The target is a ribosomal-protein-alanine acetyltransferase from Fusobacterium, possibly a single domain of the full protein. Its binding site consists largely of loops, flanked by helices and strands, and mixes aromatic side chains with charged ones.

Target sequence: MNFRKARKEDIENILKIISHAKEYIKKNNSTQWNENYPNKETIINDIEKNIGYVLIVENLIRGYMVVDFSDDEIYKNIKGKWKTSDSYASIHRCAIHKELRGQGYGTELFKFAEKLALSKNVRSVRVDTAPENETMKHLFNKNGYEYCGTVFITGEKVAYEKLLTSNLEYK

The starting design is a helical minibinder of 63 residues: MRPLTKEEIDKMSPRELFKEAGKRKGEEKKKLFKALKELLKKRGIPPEQFRDILKNNPHVFNQ

The two are predicted to dock like this:
Amino acid sequence: MNFRKARKEDIENILKIISHAKEYIKKNNSTQWNENYPNKETIINDIEKNIGYVLIVENLIRGYMVVDFSDDEIYKNIKGKWKTSDSYASIHRCAIHKELRGQGYGTELFKFAEKLALSKNVRSVRVDTAPENETMKHLFNKNGYEYCGTVFITGEKVAYEKLLTSNLEYK
Amino acid sequence: MRPLTKEEIDKMSPRELFKEAGKRKGEEKKKLFKALKELLKKRGIPPEQFRDILKNNPHVFNQ
């Protein structure tokens, strides 16, 4: 099992994983994704920005994620308080192949994103999810993310942050 | 900061609504985010796609 940057030749396999994730998300009555988003152009843009990554298991593409080091405008409007004002990574567009769900690969996505952030001297990771997404909230807590408040896009999201290596930034 | 009128809100783009909501507090902030939600829904733009748009063009009025 390893992670690597997504490449243009990966696009069709990434889109298959996302397509199956859309069906699962639709069953859970989520409005974050629809038939037109994420799409091929979304993934092309991720690749061009060098922020898209694939999970390889047994030489097959089995997952996709974005790790983005740019500012996220919705995080500026938190109702609550981030643990630091320093730079941070954010994680988006996570999808795991349906055959690997429930096998700990969600934790492996976080571990990779955190390792990548540290390699760039970024010591914070910020994430958010819908308030009703108990699975993602549990996964955040299990991986050492702490609740920081709520953020808004068009509705309320619960926001979490993990500081990766330094205890000097918040204690 | 004075409350925006309905006429002012109805003329605003999604980016303008988001930025203005960020400047405000309380009921005015809630009203502007509600207007943004309805406008994006009308245009068929899911929230996470709008989030990408904001990241790619953080200063729409400077372009």

All structures and outcomes here are computed, with changes in binding judged by how a structure prediction model rates each interface.

Helix 4 of the binder makes most of the initial contacts, reaching the target's Y37, its acidic D68, D72 and D128, and its basic R93 and K157. Helix 2 rests against the target's E73 and I74, and helix 3 against its F152, I153 and T154. Each step mutates the incumbent, the best design so far, and all mutations are in the binder.

The first step combines R51K and D52L, and ranks far lower than the start. In helix 4, R51 forms salt bridges with the target's D72 and D128 and a hydrogen bond with its Y75, while D52 pairs with the target's R93 and hydrogen-bonds to its Y37. Lysine keeps the charge but lacks arginine's broad array of donors, and leucine can make neither polar interaction. The variant has no reliable pose, and either mutation could be responsible.

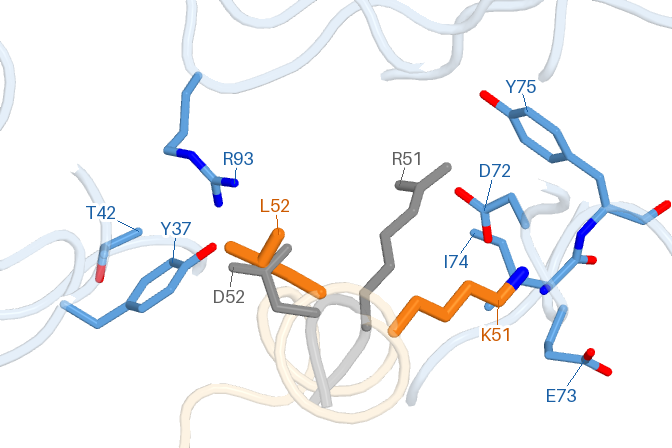
R51K and D52L near the target's Y37, D72, Y75 and R93, with old side chains in gray, new ones in orange and target residues in blue. Throughout, dashed lines are the polar contacts of just the one model drawn; only those that persist from model to model count as bonds in the text.

E48G, Q49N and F50L together are predicted to be strongly deleterious. In the incumbent, E48 lies against the target's Q32 and Y37 and forms a salt bridge with its K157. The binder's Q49 also touches Y37, whereas F50 only grazes the target's I153. Glycine removes the acid and may loosen helix 4, but without a dependable model of the complex this remains conjecture.

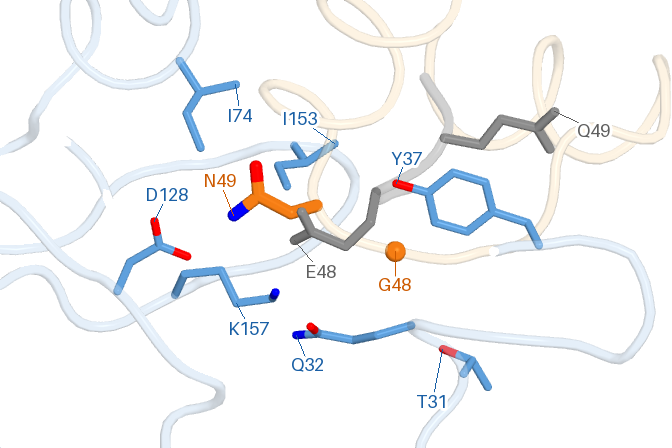
E48G and Q49N with the target's Q32, Y37, D128 and K157.

Pairing F18S with G44E also ranks much lower. F18, in helix 2, covers the target's E73 and I74, while the loop residue G44 has no stable contact. Serine gives up a large hydrophobic surface, and glutamate may restrict a turn that relies on glycine's flexibility. The binder cannot be placed with confidence, leaving both explanations open.

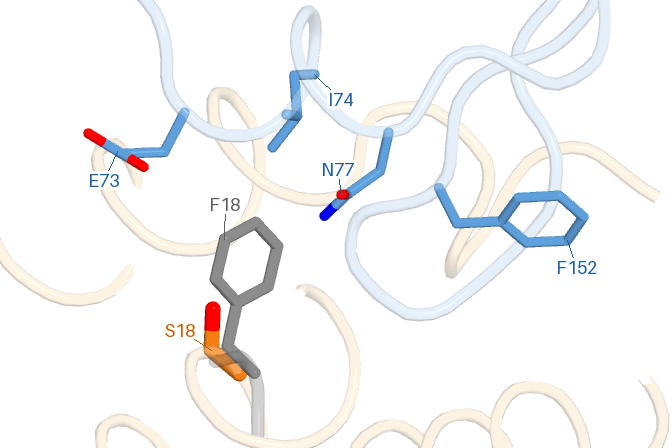
F18S beside the target's E73, I74, N77 and F152.

The next step, F18H with L36S and L54A, is predicted to be highly deleterious. It alters hydrophobic contacts on three helices: F18 with the target's E73 and I74, L36 with its T154, and L54 with its E73. Each replacement is smaller or more polar, which could weaken the binder's own core as well as the interface. Again, no credible pose emerges.

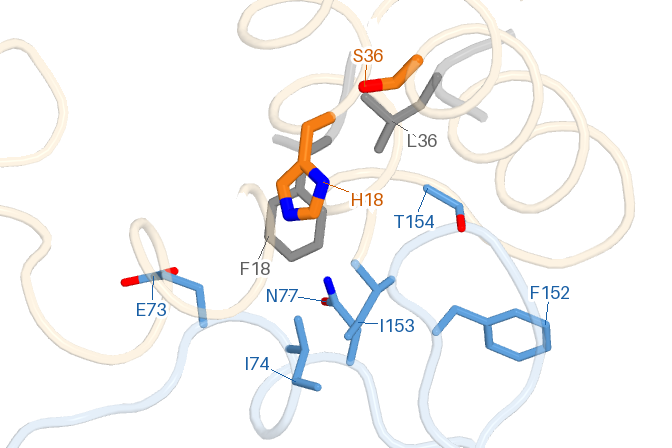
F18H and L36S with the target's E73, I74, I153 and T154.

With G22A, D52S and L54M, the design ranks far below the incumbent, which is still the start. G22 only brushes the target's N77, and methionine keeps position 54 hydrophobic, but serine cannot reproduce the salt bridge from D52 to the target's R93. The pose is uncertain. Both variants lacking D52 have fared badly, which suggests that the acid matters, although each carries other mutations.

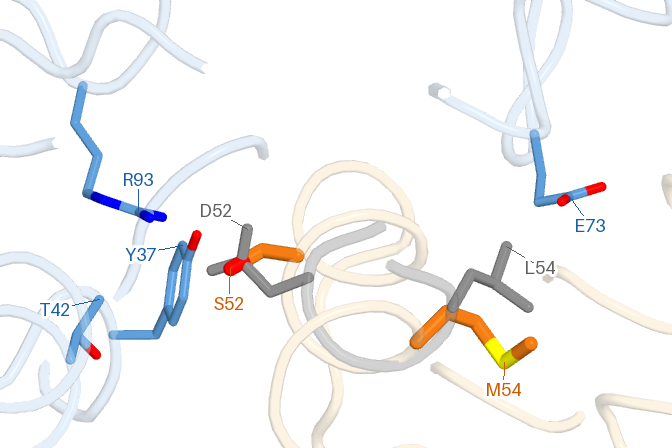
D52S and L54M among the target's Y37, T42, E73 and R93.

P46G alone is predicted to be neutral and is not retained. Proline, in the loop before helix 4, leans on the target's Y37, whereas glycine makes no lasting contact. The binder's P47 also loses the target's T154, and L54 loses its E73. These contacts, and the proline ring itself, appear dispensable in this design.

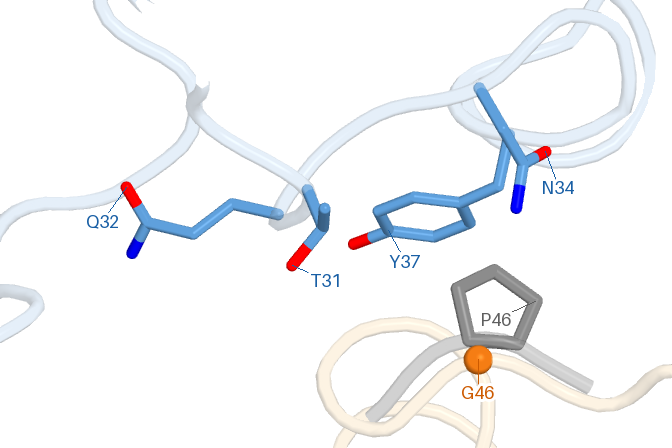
P46G near the target's T31, Q32, N34 and Y37.

G22N with K37E ranks higher and becomes the incumbent. Asparagine extends from helix 2 to pack against the target's N77, which glycine scarcely reached. In helix 3, glutamate lies against the target's T154 just as lysine did, so the charge reversal has no evident partner. The fuller contact with N77 is a plausible source of the gain, but neither mutation is tested separately.

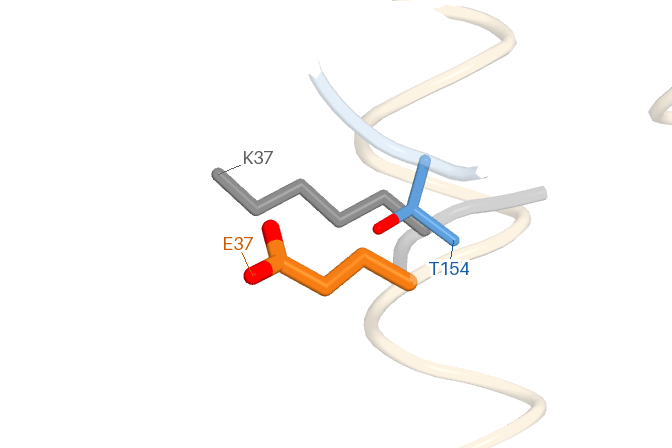
K37E next to the target's T154.

P46A is predicted to be beneficial and is carried forward. In the current incumbent, proline touches the target's N34 and Y37, and alanine keeps both while adding its W33. The binder's P47 trades the target's I153 for T31 and Q32, and the backbone of E48 gains a hydrogen bond to the backbone of Q32. A methyl group probably lets the two chains approach closely while still supplying the packing that glycine lacked.

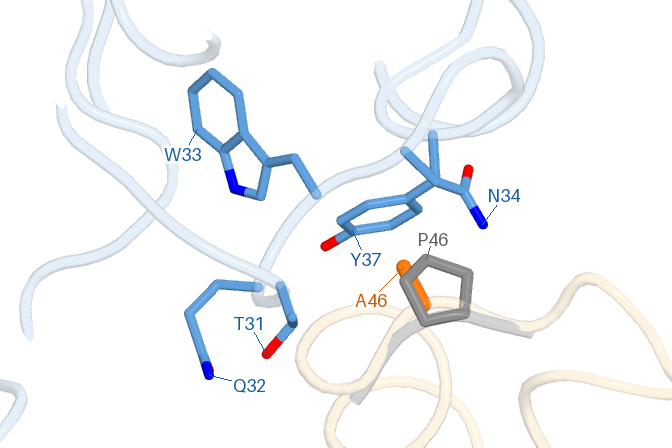
P46A with the target's Q32, W33, N34 and Y37.

Combining N22S and A46T ranks far lower. Serine exchanges packing against the target's N77 for a hydrogen bond to it, while threonine loses the target's W33 and only skims N34 and Y37. The binder's G44 loses a backbone hydrogen bond to N34, and its K29 and F33 part from the target's F152 and T154, respectively. A branched side chain may be awkward in this close-fitting loop, though the serine could contribute too.

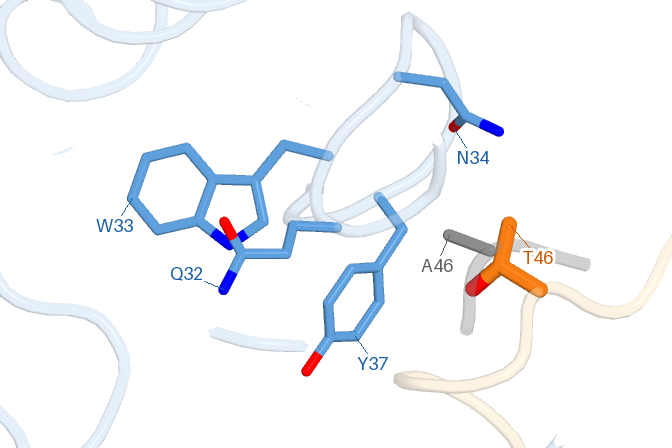
A46T facing the target's Q32, W33, N34 and Y37.

On its own, R51Q is predicted to be severely deleterious. Glutamine still touches the target's I74 and hydrogen-bonds to its D72, but both salt bridges disappear, along with the contacts to its Y75 and H92. Helix 3 also loses packing against the target's F152 and T154, and new hydrogen bonds from the binder's E48 do not compensate. The acidic pair D72 and D128 seems to call for arginine's reach and charge.

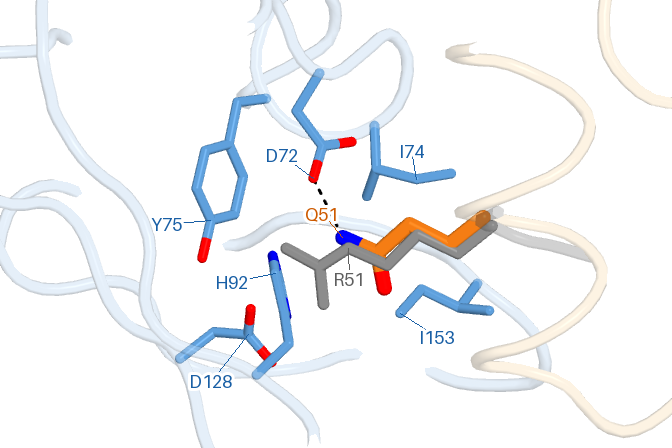
R51Q among the target's D72, Y75, H92 and D128.

F18H by itself ranks level with the incumbent, so phenylalanine stays. Histidine gives up packing against the target's I74 and instead hydrogen-bonds to the backbone of its F152, apparently an even trade. This points to L36S, L54A or the combination as the cause of the earlier triple mutant's decline, although the background has since changed.

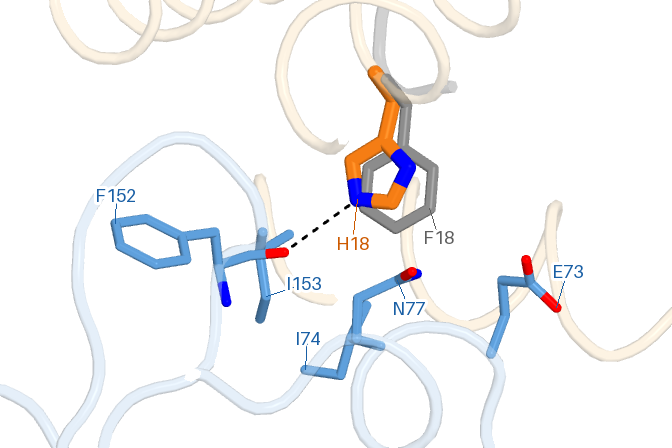
F18H near the target's E73, I74 and F152.

For K55Y, the predicted effect is strongly deleterious. Lysine in helix 4 bridges the target's D68 and D72, whereas tyrosine packs against and hydrogen-bonds to its S70. The binder's R51 also loses its hydrogen bond to the target's Y75. A neutral ring seems a poor substitute for a positive charge between two carboxylates.

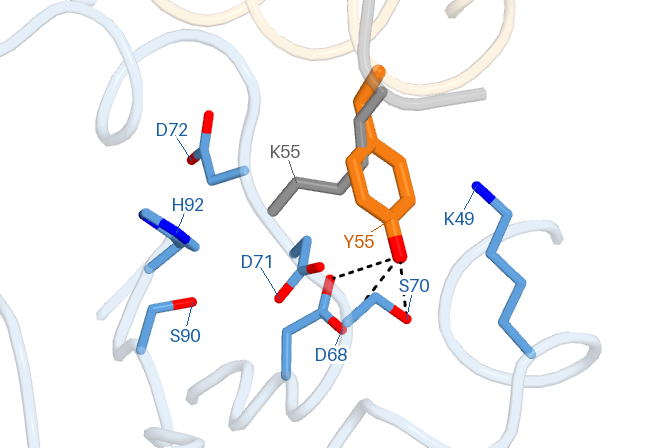
K55Y with the target's D68, S70 and D72.

A21G, K25D and E48D jointly rank higher, and all three enter the incumbent. Positions 21 and 25 make no consistent target contact before or after. At position 48, aspartate preserves the packing and backbone hydrogen bonds around the target's Q32, W33 and Y37, adds a hydrogen bond to W33, and is no longer close to the like-charged D128. The binder's P47 and R51 also regain the target's T154 and I153, respectively. The shorter acid plausibly fits better, but indirect effects of the other two mutations cannot be excluded.

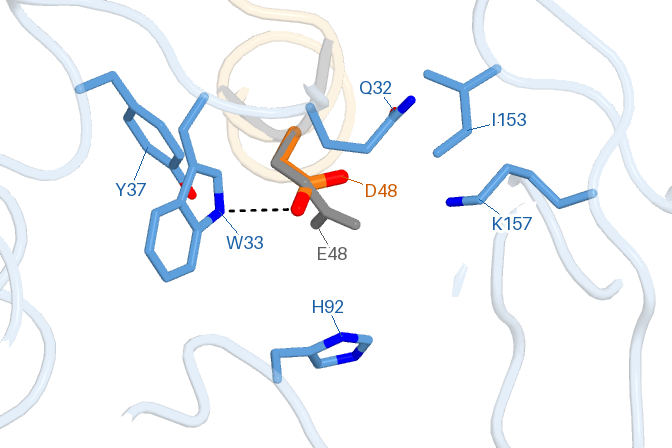
E48D beside the target's Q32, W33 and Y37.

F18W with K31R is predicted to be neutral and is set aside. Tryptophan keeps the contacts with the target's E73 and I74, reaches its N77 and hydrogen-bonds to the backbone of its F152. Position 31 stays clear of the target. The gains may be offset elsewhere, as the binder's F33 loses the target's I153, and E37 and P47 lose its T154.

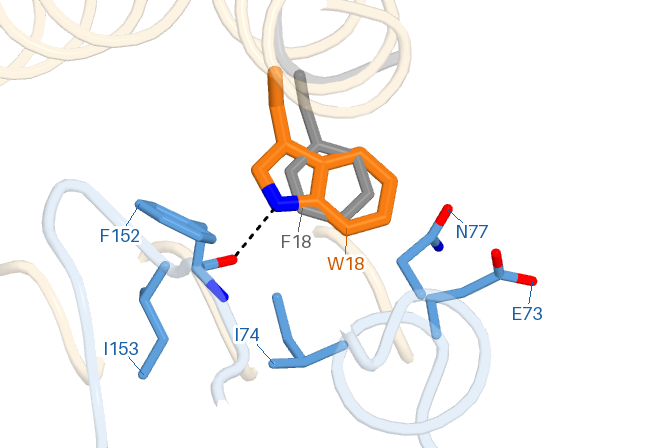
F18W with the target's E73, I74, N77 and F152.

R51W drops the design far down the ranking. Arginine here touches the target's I74, Y75, H92 and I153 while bridging its D72 and D128. Tryptophan offers ample packing surface but no charge, and the binder no longer has a convincing pose. As with glutamine, the lost salt bridges are a likely cause, perhaps compounded here by bulk.

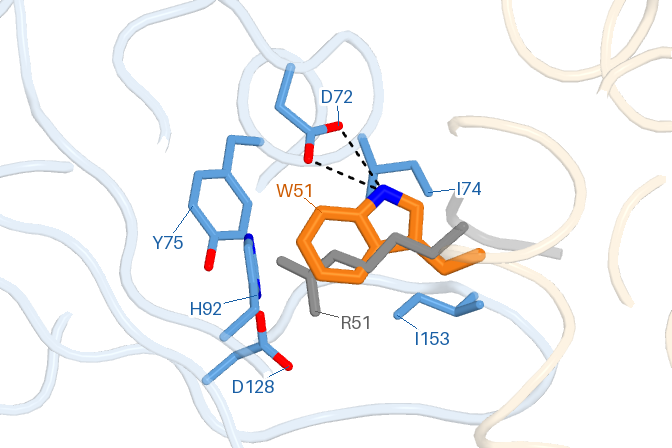
R51W amid the target's D72, I74, Y75, H92 and D128.

Without K31R, F18W again ranks alongside the incumbent and is not kept. The indole makes the same added contacts with the target's N77 and F152, and the binder's F33 and E37 again lose the target's I153 and T154. The trade therefore appears to belong to tryptophan itself.

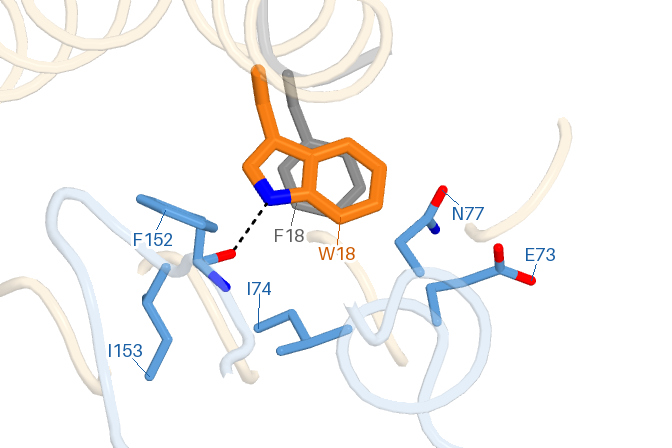
F18W near the target's I74, N77, F152 and I153.

The best design overall carries A21G, G22N, K25D, K37E, P46A and E48D. It ranks far higher than the start and has a confidently predicted interface.

Final sequence: MRPLTKEEIDKMSPRELFKEGNKRDGEEKKKLFKALEELLKKRGIAPDQFRDILKNNPHVFNQ

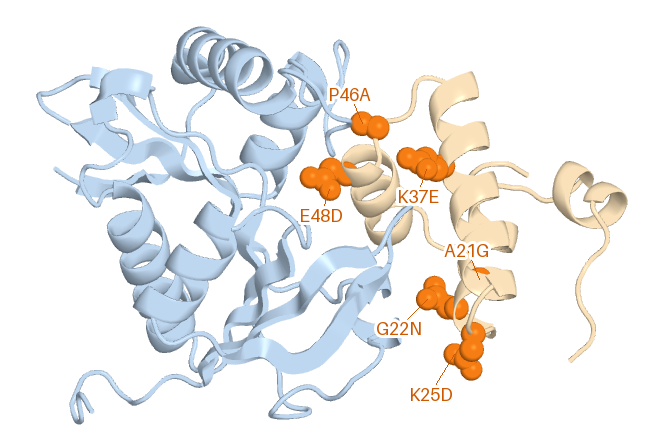
The final complex, with the target in pale blue, the binder in pale orange and side chains that differ from the start as orange spheres.

Against this target, the predictions favor a binder whose helix 4 complements the charged center of the site. The clearest preferences are for arginine at position 51, facing the target's D72 and D128, and lysine at 55, facing its D68 and D72, since every uncharged replacement tried there ranks far lower. Aspartate at 52, paired with the target's R93, also looks worth preserving. Along the target's stretch from Q32 to Y37, the predictions favor compact side chains: alanine at 46 and, less certainly, aspartate at 48.

At the edges of the site, position 18 accepts phenylalanine, histidine or tryptophan about equally. Asparagine at 22 and glutamate at 37 are supported only as a pair. Hydrophobic residues are best kept at 33 and 36, against the target's F152 to T154, and at 54, against its E73, although none is tested alone. Serine at 18, threonine at 46 and glycine at 48 occur only in much lower-ranking combinations and warrant caution. Above all, the predictions argue against exchanging the central salt bridges for neutral hydrogen bonds or aromatic bulk.